Side-chain edits in an antibody Fv designed against an SRPBCC family protein

The target is an SRPBCC family protein from a Planctomycetaceae bacterium, possibly a single domain of it.

Target sequence: MEEQVLTVKASPERVYAFFSRPEQLSQAMASIEHCELLPGGKVRWVLEEKVDQGIRFRGDYIVAYDGDGAEHVSWRSVEGNMRNDGDVWIKSLPGGGSEVRYRESVEPELPITPLMARLIKPLVARELRREIIQFLERVRDHLSN

Starting Fv, numbered sequentially along each chain: VH: QVQLQESGAEVMKPGASVKISCKATGYTFTDYTMEWMKQRPGGGLEYIGEILPQDGSTYYNEKFKGKATFTADTSSNTAYMQLSSLTSEDSAVYYCARKGILRQYWGQGTTLTVSS VL: DIELTQSPATLSVTPGDSVSLSCRASQSVDDYLHWYQQKSHEPPRLLIKYASTRVSGIPSRFSGSGSGTDFTLSINSVETEDFGMYFCGQNDDLPYTFGGGTKLEIK

This is the structural model for those sequences.
Amino acid sequence: MEEQVLTVKASPERVYAFFSRPEQLSQAMASIEHCELLPGGKVRWVLEEKVDQGIRFRGDYIVAYDGDGAEHVSWRSVEGNMRNDGDVWIKSLPGGGSEVRYRESVEPELPITPLMARLIKPLVARELRREIIQFLERVRDHLSN
Amino acid sequence: QVQLQESGAEVMKPGASVKISCKATGYTFTDYTMEWMKQRPGGGLEYIGEILPQDGSTYYNEKFKGKATFTADTSSNTAYMQLSSLTSEDSAVYYCARKGILRQYWGQGTTLTVSS
Amino acid sequence: DIELTQSPATLSVTPGDSVSLSCRASQSVDDYLHWYQQKSHEPPRLLIKYASTRVSGIPSRFSGSGSGTDFTLSINSVETEDFGMYFCGQNDDLPYTFGGGTKLEIK
């Protein structure tokens, strides 16, 4: 699980729209091949295939998005080969802009045994954290321009 | 749809061996590990271990090492569990289950009765 | 091994009642705690994954909460189809383990 706090120039309304709309969210995502809207507030994400540490993986998973319309967006994985659960909390800042608290839990279902999974867990966690941080840097750029 | 079809009920004598099969359909057999569980009368569930059919890699719960042996046949999409040196403590329902981080699928169960 | 302790062992209720089932782990399992339902002569069915995430198709009257060592499965307004066994299971550490179960039965 990764938590980050960002400050952006965008209004809370623009931040909420960004995280609740797949077409906007995908602009900050690297390595996405396909995004498909499904009934009931669900989205299918298909990622570019990665080969890392000799393990081949292509994320293909469905998340359900939910939100209060203003201050909180959440998503929970419901199907596929990747756990991706998260929350975004948005606050107005004095003088303009927004504070964004971002939480994400990411876990791929790799085609490996539990012993191998335990062995490489620190490496997988480090790579996922790096990707989340890089994503949030792109989000900050997008929402501050 | 994902389906796991286990072999039928078995009645065995102490000291014998038995091989339970689990035929998988509806997904790519080599992409997911197959888990095995034991459920004794009274409802308790125990994780025995799992096999990755892609390369035959296994993990066994220490309690079942020497008791259970897993194999997989990728040409028939069938996983197997062999139980050796059977005793009355091995009498249970055995389930195969396809591992899934978001959803899990279970076979219907194989009842094993070991009696003299 | 991580021991999961479920309580109570049996709940006797009338349809329409709301109930809570407890699962306690002997050490932290973070949110790697899952809830299963098992009806007579059927395999277990996954209800809740990662402590609080309902599996697709599971009715909204089921909910899960907790993290670390203390977990709760709640059923709001029990229906007749809900009677059966409920197990918690953890996959944080090897070997994976299950609780002893809670039987939900009609009063």

Binding has not been measured; every structure and outcome below is a computed prediction.

The first mutant combines heavy-chain Y32L with light-chain Y50K. Heavy-chain Y32 has no stable contact with the target, while light-chain Y50 lies against target R83. Its predicted affinity trails far behind that of the baseline, the starting design. No reliable binding geometry emerges. A lysine beside an arginine could be repelled, though either edit may be responsible.

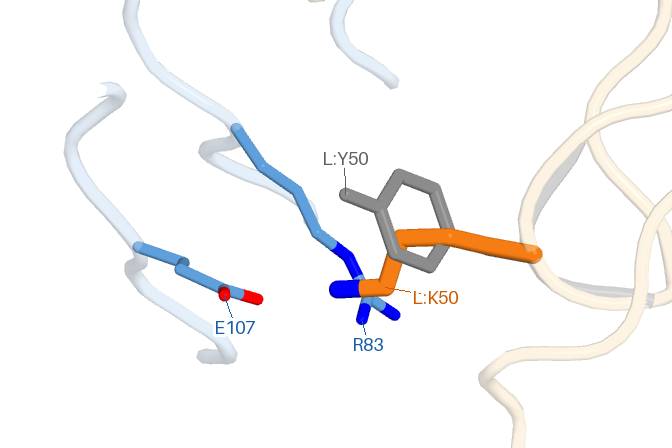
Light-chain Y50K, overlaid on the earlier design's pose near target R83 and E107, with the old side chain gray, the new one orange and target residues blue. In every panel, a dashed line is a polar contact in that particular model; the description keeps to bonds found in a majority of the models.

Heavy-chain Y59I/G100L replaces a tyrosine resting on target P114 and L115 and a glycine that grazes target E109. When the pair is modeled, the complex is destabilized. The Fv cannot be placed with confidence. Isoleucine may lack the ring's reach, or leucine may crowd the CDR-H3 loop.

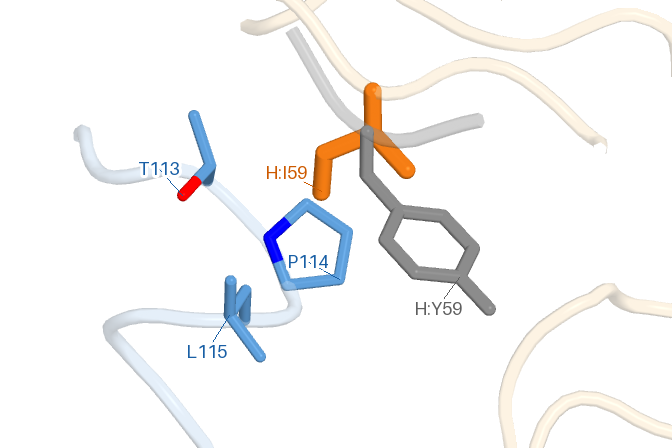
Heavy-chain Y59I with target T113, P114 and L115.

Light-chain L94I alters a CDR-L3 leucine that also meets target P114 and L115, in a helix. The edit seems to enhance predicted affinity, and the mutant becomes the baseline. Isoleucine keeps both partners and reaches target R118 as well. Since the two side chains are isomers, shape is the likely reason: branching nearer the backbone appears to fit this helix face better.

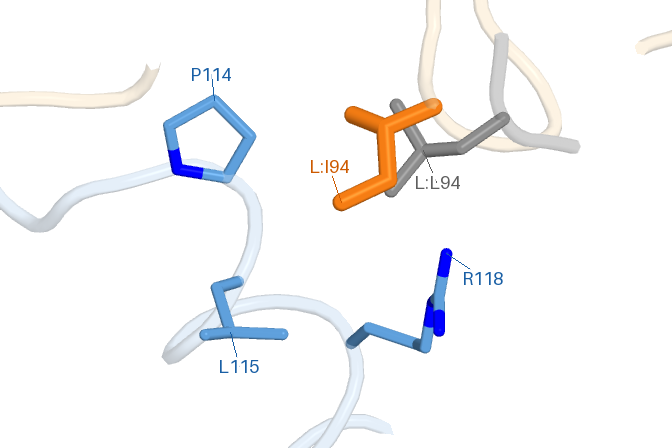
Light-chain L94I with target P114, L115 and R118.

Heavy-chain K99F/I101M changes CDR-H3. K99 leans on target E109, while I101 covers target N81, M82, R83, E107 and E109 and hydrogen-bonds to E109 through the backbone. The pair is predicted to be roughly neutral for binding, and the baseline stays. Phenylalanine only brushes E109. Methionine loses N81, M82 and the hydrogen bond but adds target P108, so this flexible side chain may make up for lost packing by settling differently.

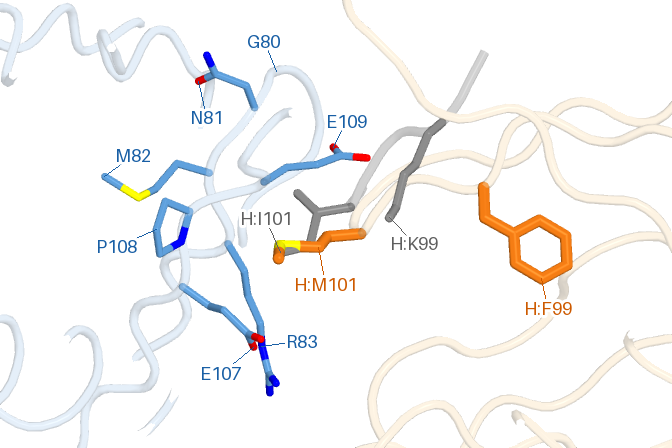
Heavy-chain K99F/I101M with target G80 to R83 and E107 to E109.

The next mutant pairs heavy-chain I101M, at the same patch, with light-chain Y50S, which removes the ring from target R83. With these edits, the modeled complex seems more loosely bound. Methionine retains the backbone bond to target E109, but serine finds no lasting partner, and light-chain K49 loses its hydrogen bond to the backbone of target S77. Because I101M was tolerated in the previous mutant, suspicion falls on the missing tyrosine, whose flat face suits an arginine.

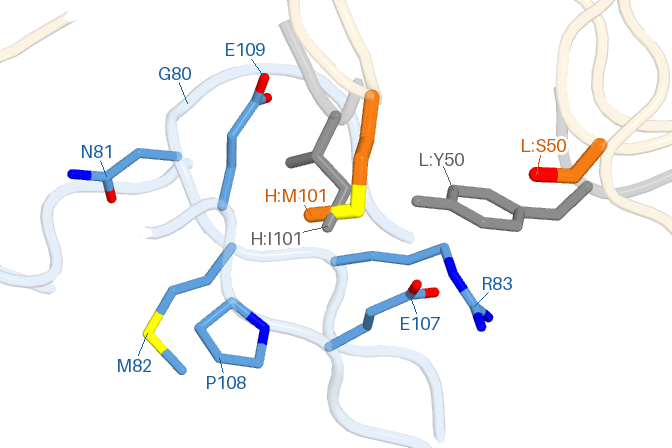
Heavy-chain I101M and light-chain Y50S with target G80 to R83 and E107 to E109.

Heavy-chain T58A/G100S edits two residues that only skim the target, at T113 and E109 respectively. It leaves the predicted hold on the target tighter, and both edits enter the baseline. Alanine still skims T113, and serine lightly touches target G80 as well as E109. Such slight contacts do not explain the gain, which cannot be assigned to either edit.

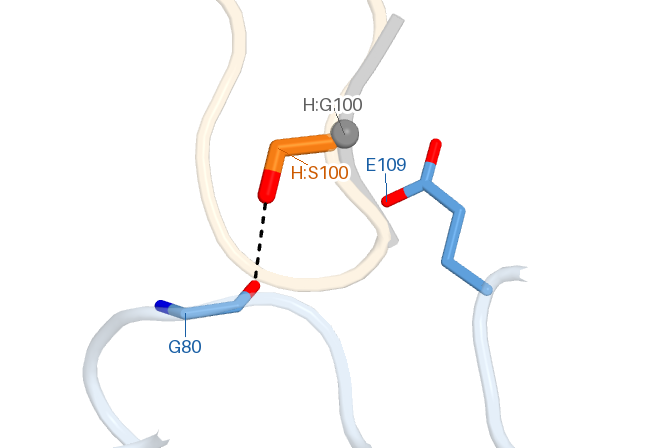
Heavy-chain G100S with target G80 and E109.

Heavy-chain D31T with light-chain D93Y replaces two aspartates. The first is in glancing contact with target P111, and the second forms a salt bridge with target R118. The computed affinity falls far below the baseline's. Threonine remains peripheral, while tyrosine lies against R118 without offering a countercharge. Light-chain I94 also loses R118, and heavy-chain L102 loses target E79, although heavy-chain Y105 picks it up. The broken salt bridge is the most plausible cause.

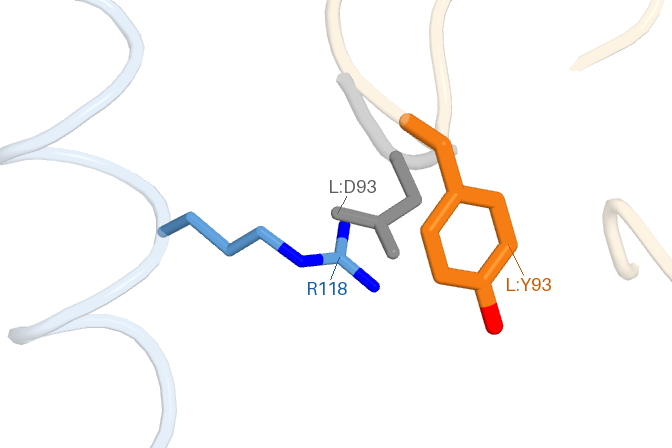
Light-chain D93Y with target R118.

Light-chain Y50V/I94L changes the tyrosine on target R83 and the isoleucine on target P114, L115 and R118. In the model, the complex is severely destabilized. No dependable pose is found. Valine is hydrophobic but probably too short to cover the arginine as a ring does, and the return to leucine may add to the cost.

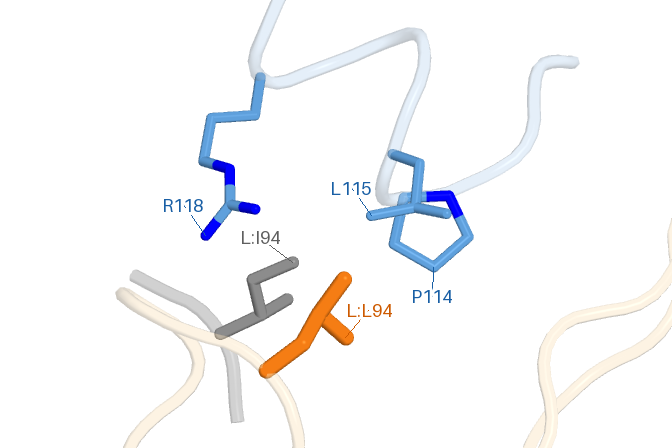
Light-chain I94L with target P114, L115 and R118.

Heavy-chain A58P with light-chain D93S alters the alanine just touching target T113 and the aspartate paired with target R118. The combination seems to diminish predicted affinity sharply. The binding geometry is again uncertain. Serine, like tyrosine, cannot balance the arginine's charge, but proline might also distort the CDR-H2 backbone.

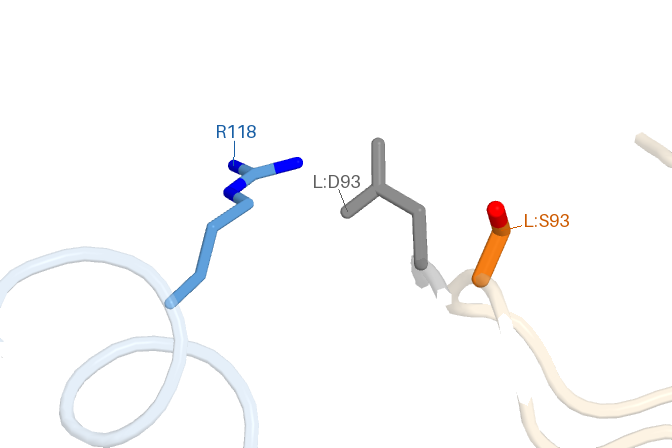
Light-chain D93S with target R118.

Light-chain I94L alone restores the original leucine at the site facing target P114, L115 and R118. Relative to the baseline, it is predicted to be detrimental to binding. Leucine keeps P114 and L115 but misses R118, and the salt bridge from light-chain D92 to target K121 disappears. This confirms the modeled preference for isoleucine. The loss is milder than with light-chain Y50V/I94L, which implies that the valine carried a cost of its own.

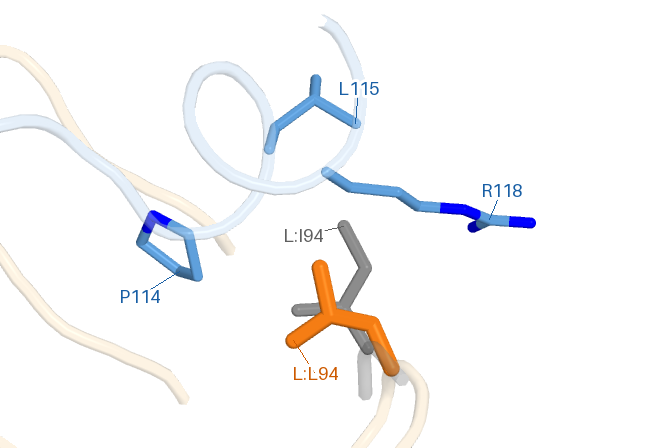
Light-chain I94L with target P114, L115 and R118.

Heavy-chain Y32R/R103N replaces a tyrosine at the fringe of target N81 and E109 and an arginine salt-bridged to target E79. With this pair, the modeled complex seems much more tightly bound, and the mutant becomes the baseline. The new arginine rests against N81 and forms a salt bridge with E109. Asparagine holds E79 by a hydrogen bond, and light-chain T53 gains contact with target R76. A long cationic side chain plausibly suits the acidic E109 loop better than tyrosine, though the edits' shares are unresolved.

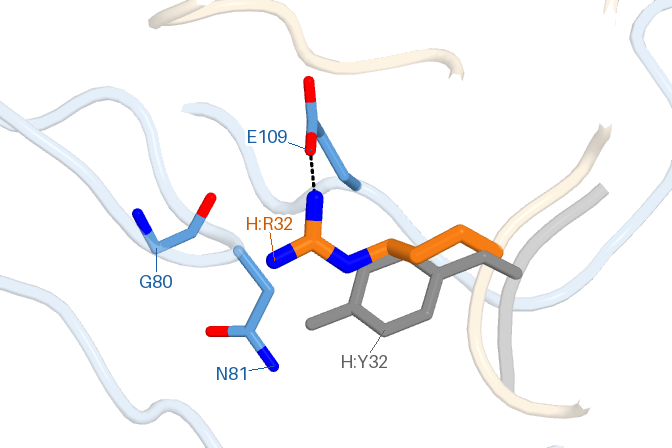
Heavy-chain Y32R with target G80, N81 and E109.

Heavy-chain R32Y/L102F changes that arginine, on target N81 and E109, and a leucine spread across target S77 to G80, M82 and R83. It leaves the predicted hold on the target far looser. Tyrosine only grazes N81, and the salt bridge is gone. Phenylalanine keeps all the leucine's partners and adds N81, so the lost charge pair is the likelier cause, although crowding by the ring is possible.

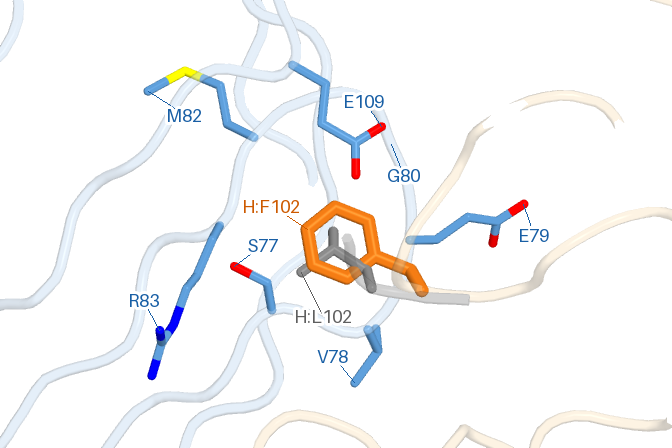
Heavy-chain L102F with target S77 to G80, M82, R83 and E109.

Heavy-chain S57N/K99Y edits a serine lightly touching target T113 and a lysine that now only brushes target E109 and P114. Its predicted affinity is lower than the baseline's. Both replacements stay marginal. Elsewhere, light-chain Y96 gains target P114, and heavy-chain Y105 loses a hydrogen bond to target E79. An aromatic residue at heavy-chain position 99 was tolerated earlier, and the direct contacts offer no clear explanation.

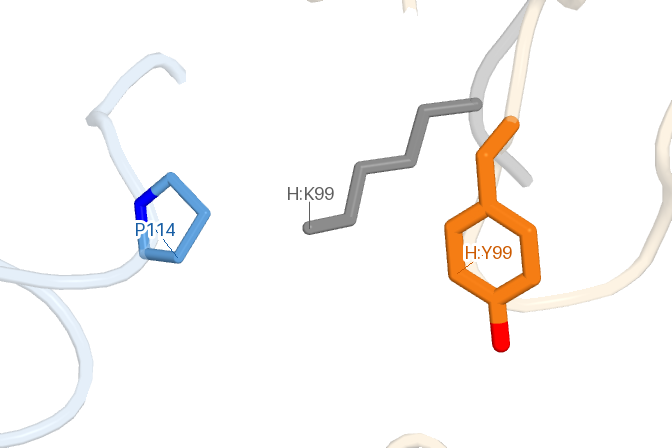
Heavy-chain K99Y with target P114.

Light-chain K49R/D92Y replaces a framework lysine bonded to the backbone of target S77 and the aspartate paired with target K121. When the mutant is modeled, the complex is less stable. Arginine preserves the hydrogen bond, whereas tyrosine scarcely reaches K121. Heavy-chain Y105 loses its bond to target E79, and light-chain T53 leaves target R76. The missing salt bridge is a reasonable explanation, but the bulkier arginine may also disturb its neighbors.

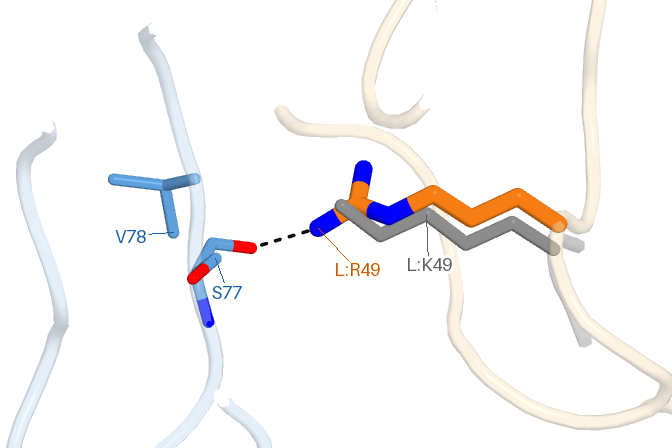
Light-chain K49R with target S77 and V78.

Heavy-chain R98S with light-chain Y50K removes an arginine salt-bridged to target E79 and the tyrosine on target R83. The pair seems to reduce predicted affinity greatly. Serine makes no steady contact. Lysine forms a salt bridge with target E107 but sits close to the like charge of R83, which loses its own bridge to light-chain D31. Heavy-chain R32 also leaves target N81, and heavy-chain Y105 loses its bond to E79. The new ion pair apparently cannot repay the disruption around R83 and E79.

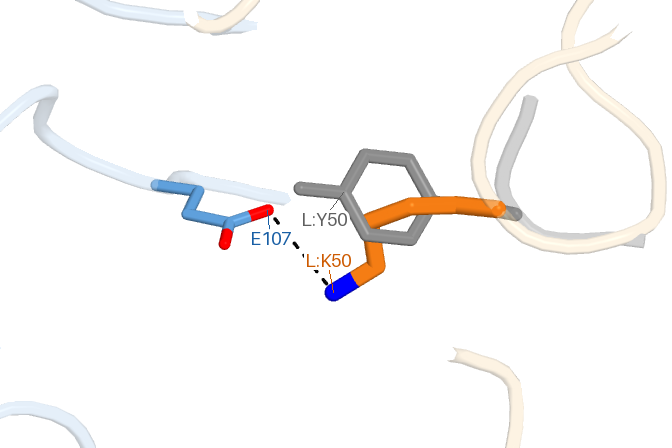
Light-chain Y50K near target E107, with the old binder overlaid on the new pose.

The best design overall carries heavy-chain Y32R/T58A/G100S/R103N and light-chain L94I. It is predicted to bind far better than the start, with a confidently modeled interface.

Final Fv: VH: QVQLQESGAEVMKPGASVKISCKATGYTFTDRTMEWMKQRPGGGLEYIGEILPQDGSAYYNEKFKGKATFTADTSSNTAYMQLSSLTSEDSAVYYCARKSILNQYWGQGTTLTVSS VL: DIELTQSPATLSVTPGDSVSLSCRASQSVDDYLHWYQQKSHEPPRLLIKYASTRVSGIPSRFSGSGSGTDFTLSINSVETEDFGMYFCGQNDDIPYTFGGGTKLEIK

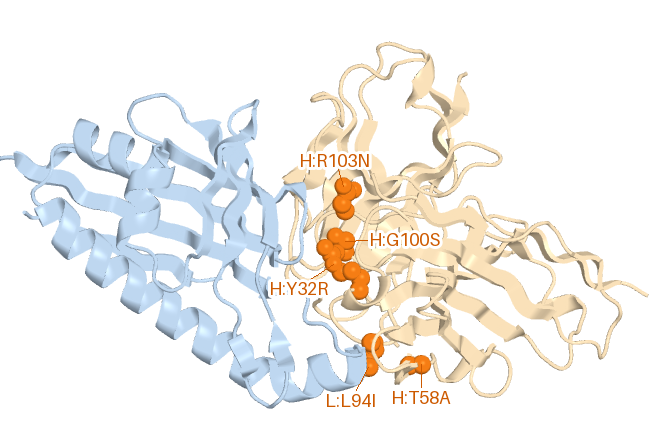
The whole final complex, with the target pale blue, the binder pale orange and the side chains that differ from the start as orange spheres.

The predictions favor a binder that matches this target's charges patch by patch. Target E109 and E79 pair with heavy-chain R32 and R98, and E79 also accepts hydrogen bonds from heavy-chain N103 and Y105. Target R83, R118 and K121 pair with light-chain D31, D93 and D92. Light-chain Y32 bonds to target E107, and light-chain K49 to the backbone of target S77.

Among these polar contacts, the models favor well-fitted packing: tyrosine at light-chain position 50 against target R83, and isoleucine at light-chain position 94 on the helix bearing target P114, L115 and R118, with heavy-chain Y59 also on P114. Aliphatic heavy-chain I101 and L102 cover the target around E107 to E109 and S77 to R83, while small residues appear acceptable at heavy-chain positions 58 and 100.

The predictions argue against leucine at light-chain position 94, a short or cationic side chain at light-chain position 50, and neutral replacements for light-chain D92 and D93 or heavy-chain R32 and R98. Only the isoleucine preference rests on single edits; the others are inferred from paired ones.